# A helical minibinder on a DUF4265 domain

The target is a DUF4265 domain-containing protein from Actinomycetes, possibly a single domain of the full protein.

Target sequence: MADQFREHPSKTSRLVNGTLIPLTSALEANETVWFVLPTADGDEQVWEGLLAYRPSDIDRAEVRAIPLFAYDLNYGDEVAVISSDEGALVATDVVTDNGRYTFRVWLEDGDASVMRELVREFGEMGCSIEPYSDRLLGLGCERSAAQAVADALSAGEKAGRFVYETGRQQTR

The binder is a two-helix miniprotein of 71 residues.

Starting sequence: SLTEEEYNDMEAYKRMLIPKIERIANHIIDDIEKGEGSEEELKEELELLKEVIEKLIEVIEELEEFEEENQ

Modelled complex:
């Protein structure tokens, strides 16, 4: 198979009076930065494209999307970028960790009412939210809320409502 | 069988499950090495790991079935 490119179908938003409203900073994004994802040796590469803000033609950009596949990367992080031969921006390193947290939530059933309940619950907790599909949702939050969000996610998973994962990996 | 959109979602789920297994396994190993946690807690963690592994196997089978149908 040819290389795979995973773009995001929506923008990072917050819940305002029951409606998801894109973050002003997400609307300011002016670039897409591509992140290579781990693959088995010999396979074509898989890329995640994240909206980003690049204030000028410098070698840095700020992430303006919730990463759904890349690990140890969060909304607002600053990354070093290079141009490919085709002019695409490719991330080479995380330069500044903004301190935010990322969670990914998978609904075992693609039930819109369950997705709406999740959006309401975590939006009311102050999470930023980025729907990816009928079954996959990204959540972002500040460090100060991360434990409460993680506790609520753990409880929901234990109750069989969904599967979740954190975007921050602890190396051994 | 899966549509193309459903396939992409299942691939995304697979990418989520693999690091989750690693994280759970590392937590279990760390607890054992430090002598932390009860025997009951260890069993619960092992059961969670088993469940996630079973989900991953199911996802892989679904992805393989789609790939065979769309050769």
């Amino acid at each position: 198979m040819a290389d795979q490119f995973r773009e995001h179908p929506s923008k990072t938003s917050r819940l305002v009076n029951g409606t998801l409203i894109p973050l002003t900073s997400a609307l300011e994004a002016n670039e897409t930065v591509w992140f290579v994802l781990p693959t088995a040796d010999g396979d074509e590469q898989v890329w995640e494209g994240l909206l980003a803000y690049r204030p000028s033609d410098i070698d840095r950009a700020e992430v303006r999307a919730i990463p759904l596949f890349a690990y140890d990367l969060n909304y607002g992080d600053e990354v070093a970028v290079i141009s490919s031969d085709e002019g695409a921006l490719v991330a080479t390193d995380v330069v500044t960790d903004n301190g935010r947290y990322t969670f990914r939530v998978w609904l075992e059933d693609g039930d819109a009412s369950v997705m709406r309940e999740l959006v309401r619950e975590f939006g009311e907790m102050g999470c930023s939210i980025e729907p990816y599909s009928d079954r996959l949702l990204g959540l972002g939050c500040e460090r100060s809320a991360a434990q409460a969000v993680a506790d609520a996610l753990s409880a929901g998973e234990k109750a069989g409502r969904f599967v979740y994962e954190t975007g921050r990996q602890q190396t051994r | 069988s899966l549509t193309e959109e459903e396939y992409n979602d299942m691939e995304a789920y697979k990418r989520m499950l693999i690091p989750k297994i690693e994280r759970i396994a590392n937590h279990i190993i760390d607890d054992i090495e430090k002598g932390e946690g009860s025997e009951e807690e260890l069993k619960e963690e092992l059961e969670l790991l088993k469940e996630v592994i079973e989900k991953l196997i199911e996802v892989i089978e679904e992805l393989e079935e789609f790939e065979e149908e769309n050769q």

The site centres on the target's strand residues Arg104, Trp106, Val163, Tyr164 and Glu165. Loops contribute Phe69, Tyr71, Glu108, Tyr132 and Ser133, and Arg6 joins from an N-terminal strand. The binder makes most of its contacts through its first helix.

None of these binders has been made or assayed, so every structure and binding effect is a prediction. Each round edits the incumbent, the best design so far, and is compared with it.

## The middle of the first helix and its neighbours

Round 1 makes M16I/E22R. The binder's Met16 lies across the target's Arg104, Trp106 and residues 163 to 165, while its Glu22 has no stable partner. The predicted effect is positive, and both edits are kept. Ile16 meets the target's Phe69, Arg104, Leu136 and Glu165, and Arg22 remains unengaged. A compact, less flexible side chain may suit this patch, though the pair shares the credit.

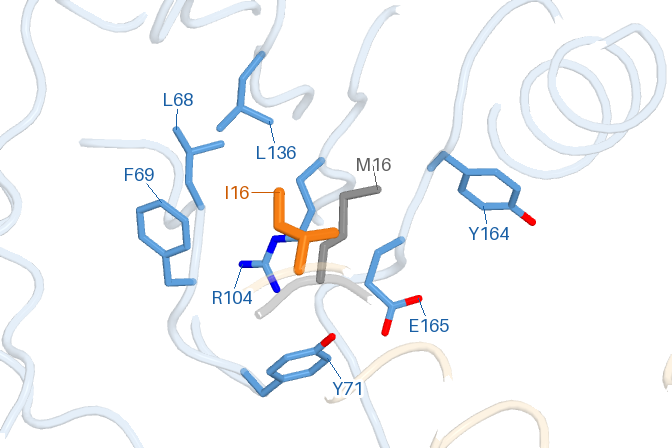
M16I near the target's Phe69, Arg104, Leu136 and Glu165, with the old side chain gray, the new one orange and target residues blue. The close-ups each come from a single predicted structure, whose polar contacts are dashed; the text follows the consensus of the predictions, so the two can differ.

Round 2 introduces D9E/P19A/V52T. The binder's Asp9 rests on the target's Trp106 and hydrogen-bonds to Ser133. Binder Pro19 touches target Tyr71, and Val52, in the second helix, has no lasting contact. This design comes out ahead in the prediction and becomes the incumbent. The pose shifts: Glu9 keeps both partners and adds the target's Tyr132, Ala19 meets Glu165, and Ile16 leaves Phe69 and Leu136. Glutamate's longer reach probably helps, and removing a proline may also steady the helix.

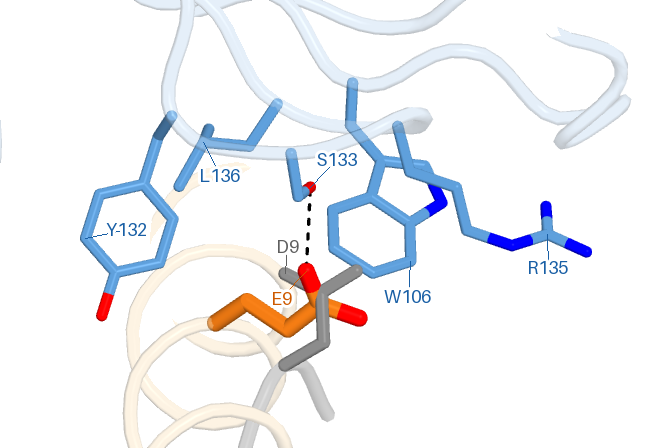
D9E beside the target's Trp106, Tyr132 and Ser133.

## The surface around the target's Trp106

Round 3 tries A12V/Y13M/E67V. The binder's Ala12 sits against the target's Phe69 and Leu136, and its Glu67 against Met1. Binder Tyr13 contacts the target's Trp106 and Val163 and hydrogen-bonds to Glu108. The variant falls far behind in the prediction. No reliable pose emerges, so crowding at position 12 and loss of the ring at 13 are only possible explanations.

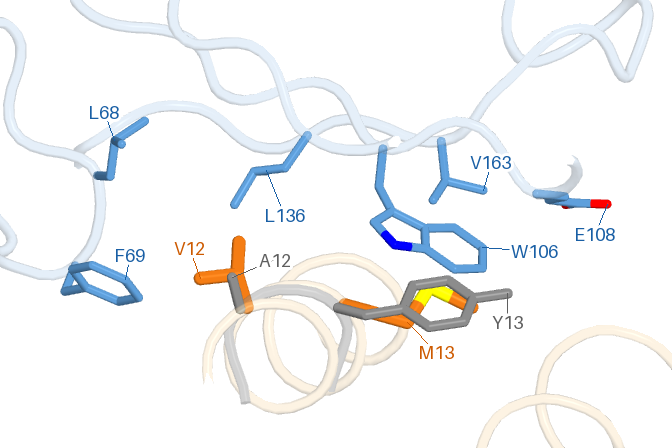
A12V/Y13M with the target's Phe69, Trp106, Glu108, Leu136 and Val163.

Round 4 combines Y13L/I16F/N70F. Besides Tyr13, this replaces the binder's Ile16, now on the target's Arg104 and residues 163 to 165, and its Asn70, which grazes Met1. Binding is predicted to weaken sharply. In a shifted pose, Leu13 retains only the target's Trp106, Phe16 exchanges Arg104 for Trp106, and Phe70 finds no steady partner. Leucine probably lacks the reach of tyrosine, and the bulk at 16 may displace the helix.

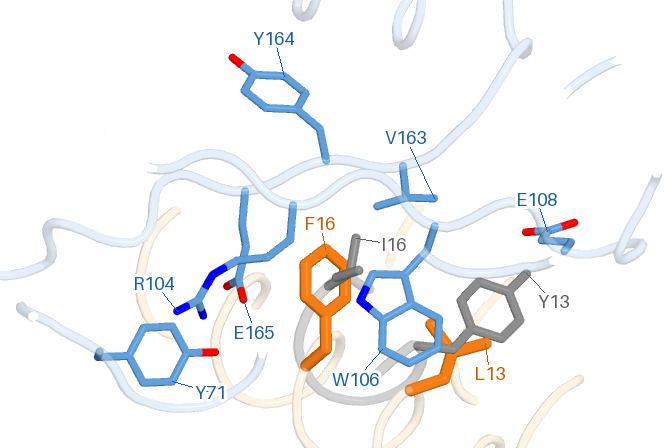
Y13L/I16F among the target's Arg104, Trp106, Glu108, Val163 and Glu165.

In round 5, Y7T/E9I/Y13V replaces the binder's Tyr7, which touches the target's Met1, along with Glu9 and Tyr13 on Trp106. The predicted effect is negative. Thr7 loses contact, Ile9 lies against the target's Ser133 and Leu136 without a hydrogen bond, and Val13 holds only Trp106. New packing elsewhere apparently does not make up for the lost interactions.

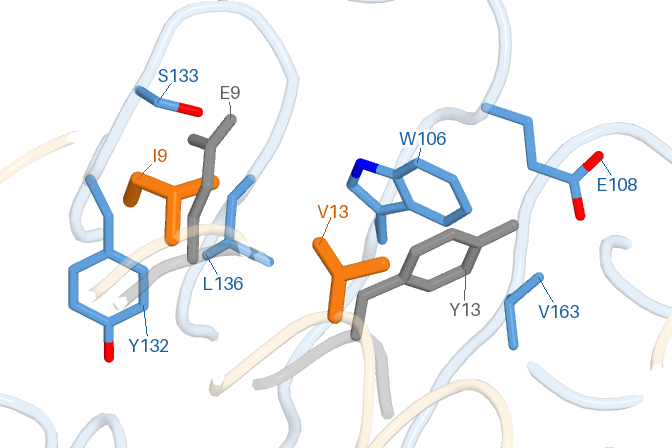
E9I/Y13V near the target's Trp106, Glu108, Tyr132, Ser133 and Leu136.

Round 6 is the single reversion E9D, at the residue that spans the target's Trp106, Tyr132 and Ser133. It comes out behind in the prediction. Asp9 keeps Trp106 and the Ser133 hydrogen bond but loses Tyr132, which the binder's Asn8 picks up. Since the charge is unchanged, glutamate's extra methylene probably matters, through reach or its greater preference for helices.

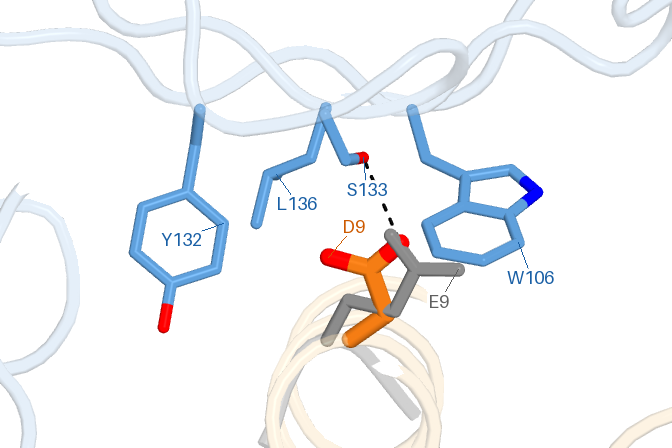
E9D with the target's Trp106, Tyr132 and Ser133.

Round 7 makes I16M/L17R/N70A. The binder's Ile16 lies on the target's central strands, its Leu17 has no stable contact, and its Asn70 only brushes Met1. The predicted effect is strongly negative. Yet Met16 adds the target's Val105 and Trp106, and Arg17 forms a salt bridge with Glu108. A few contacts lapse elsewhere, including binder Lys20 on target Val163, but these do not readily explain so large a loss.

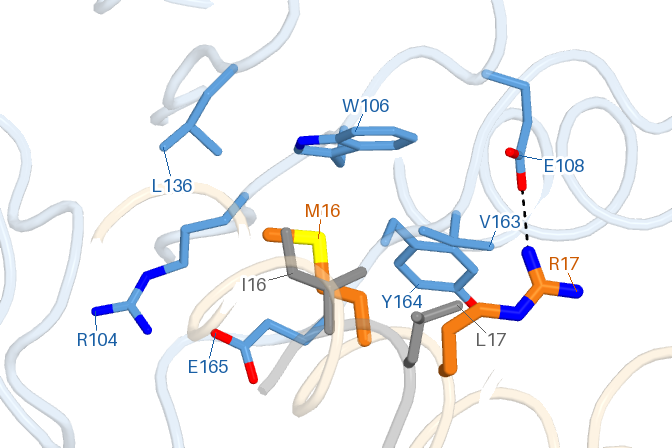
I16M/L17R near the target's Arg104, Trp106, Glu108 and Val163.

Round 8 makes Y13K alone, replacing the link to the target's Trp106, Val163 and Glu108. The edit is predicted to weaken binding greatly. Lys13 touches only Trp106 and forms no salt bridge with Glu108, despite the complementary charge. Tyrosine probably suits this spot because its rigid ring covers two nonpolar residues while positioning a hydroxyl at the carboxylate.

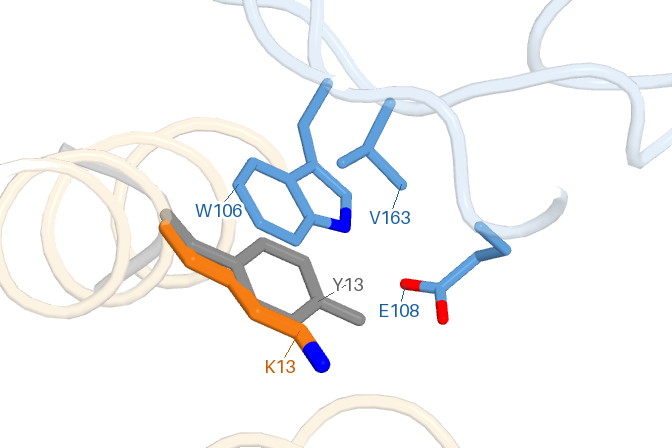
Y13K with the target's Trp106, Glu108 and Val163.

Round 9 pairs N8Y/Y13F. The binder's Asn8 packs against and hydrogen-bonds to the target's Arg6, and Tyr13 has its usual three partners. The pair comes out far behind in the prediction. Tyr8 spreads over the target's Gln4, Arg6 and Phe69, and Phe13 keeps Trp106 and Val163, but each position gives up its hydrogen bond. Either loss could be responsible.

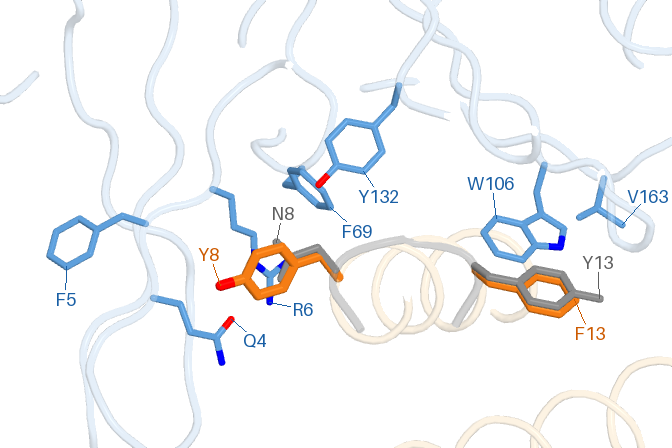
N8Y/Y13F near the target's Gln4, Arg6, Phe69, Trp106 and Val163.

## The Tyr71 loop and the strand beside it

Round 10 makes R15N, where the binder's arginine leans on the target's Tyr71. This edit is predicted to strengthen binding and joins the incumbent. Asn15 only skims the target's Tyr71 and Glu165, so the contacts do not explain the gain. Perhaps a long, charged side chain costs more to confine here than it returns.

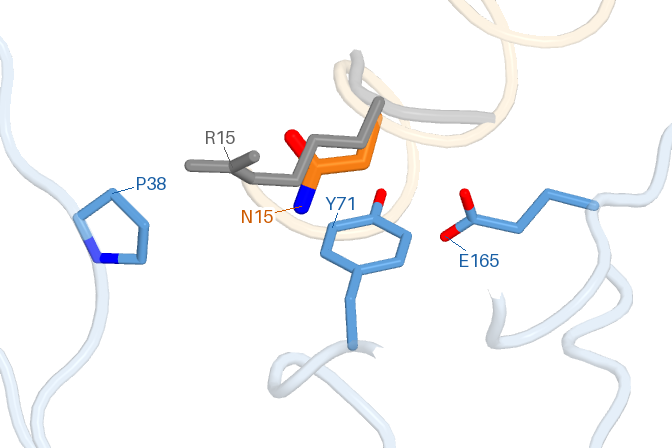
R15N beside the target's Pro38, Tyr71 and Glu165.

Round 11 tests Y13F/R23K. Alongside Tyr13 and its bond to the target's Glu108, this changes the binder's Arg23, which forms a salt bridge with Glu157, packs against Tyr164 and hydrogen-bonds to that residue's backbone. The predicted effect is large and negative. Lys23 keeps both polar links but loses the packing, and Phe13 again lacks the bond to Glu108. The recurrence points to the tyrosine hydroxyl, although Y13F is never tested alone.

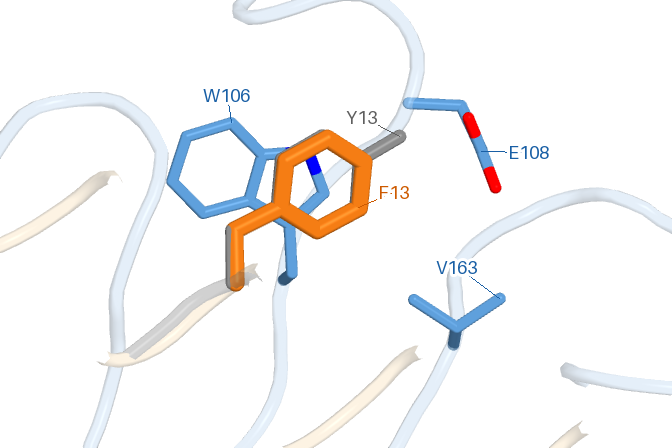
Y13F with the target's Trp106, Glu108 and Val163.

Round 12 restores two starting residues with E9D/I16M, where the binder's Glu9 reaches the target's Tyr132 and its Ile16 covers the strands around Val163. The design lands far behind in the prediction. Asp9 loses Tyr132, Met16 adds Trp106, and the binder's Arg22 loses its packing on the target's Gln170. The drop exceeds that of E9D alone on the previous incumbent, suggesting that isoleucine fits better than methionine despite touching fewer residues.

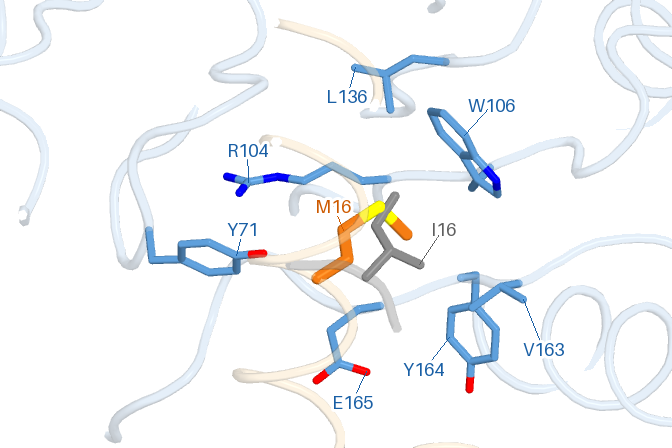
I16M among the target's Arg104, Trp106, Val163, Tyr164 and Glu165.

## Position 11 and the target's N-terminal segment

Round 13 makes E5A/E11G. The binder's Glu5 grazes the target's Tyr132, and its Glu11 rests on Arg6. Predicted binding is essentially unchanged, and the incumbent stays. Ala5 and Gly11 make only faint contacts, while the binder's Tyr7 gains a hydrogen bond to the target's Gln4. Neither glutamate seems essential, although that new bond could mask a loss.

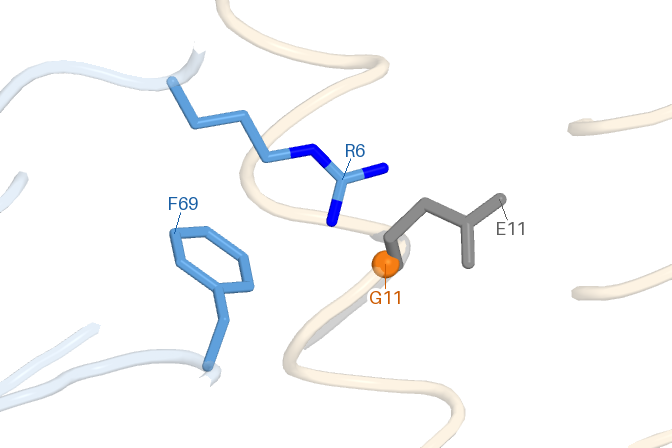
E11G near the target's Arg6 and Phe69.

Round 14 tries E11L/E67D, changing the binder's contacts with the target's Arg6 and Met1, respectively. The result is behind in the prediction. Leu11 still lies on Arg6, but Asp67 no longer holds Met1. The cost may come from that lost contact or from placing a hydrophobic group beside a charged one.

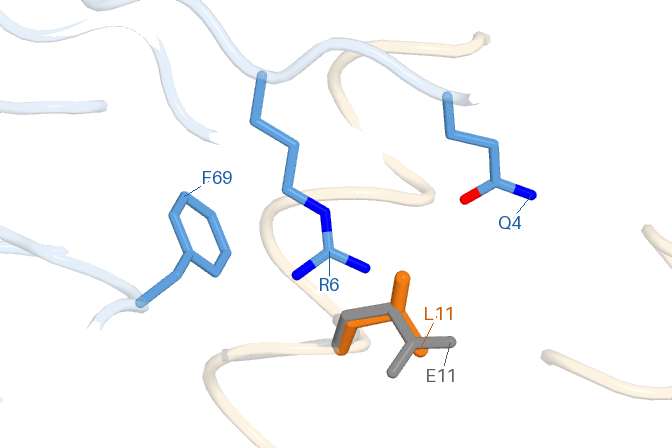
E11L with the target's Gln4, Arg6 and Phe69.

Round 15 brings E11W/Y13I/A19R. The binder's Glu11 touches the target's Arg6, Tyr13 links Trp106, Val163 and Glu108, and Ala19 sits on Glu165. Binding is predicted to weaken substantially. Trp11 adds the target's Phe69, and Arg19 gains a salt bridge to Glu165 and backbone hydrogen bonds to Thr166, Arg168 and Gln169. However, Ile13 keeps only Trp106, and the binder's Glu9 loses Trp106 and Tyr132. Those central losses probably outweigh the additions, leaving the value of Arg19 itself unknown.

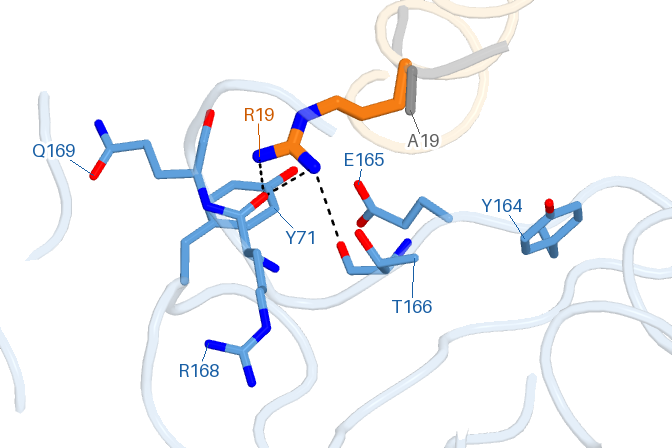
A19R near the target's Tyr71, Glu165, Thr166, Arg168 and Gln169.

## What the site asks of a binder

The best design is the incumbent from round 10, carrying D9E/R15N/M16I/P19A/E22R/V52T. It comes out far ahead of the start in the prediction, with a confidently modelled interface.

Final sequence: SLTEEEYNEMEAYKNILIAKIRRIANHIIDDIEKGEGSEEELKEELELLKETIEKLIEVIEELEEFEEENQ

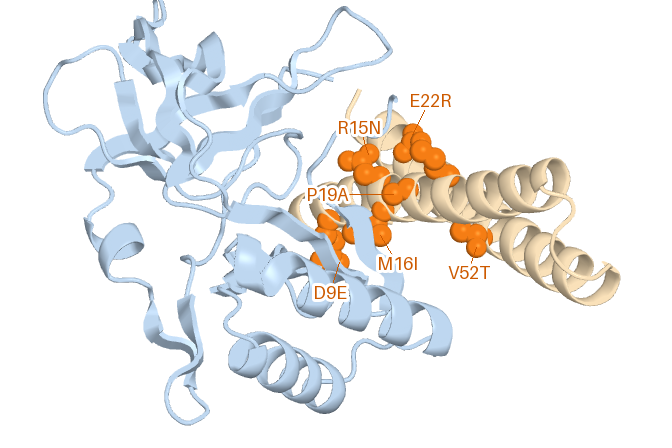
The final complex, with the target pale blue, the binder pale orange and side chains that differ from the start as orange spheres.

The predictions favor one helical face built around binder positions 9, 13 and 16. Position 13 calls for tyrosine, with its ring on the target's Trp106 and Val163 and its hydroxyl at Glu108. Every design lacking it falls behind, though only lysine is tested alone. Position 9 prefers glutamate, long enough to reach the target's Tyr132 while bonding to Ser133. Position 16 appears best served by a compact hydrophobic residue, isoleucine, over the target's Arg104 and residues 163 to 165.

Around this core, asparagine is favored over arginine at binder position 15. Less direct evidence supports keeping a small Ala12, Asn8 for its bond to the target's Arg6, and Arg23 for the target's Glu157 and Tyr164. The binder's Glu5 and Glu11 appear dispensable. The predictions disfavor shortening position 9, putting methionine or phenylalanine at 16, and trading the central packing and hydrogen bonds for extra contacts at the rim.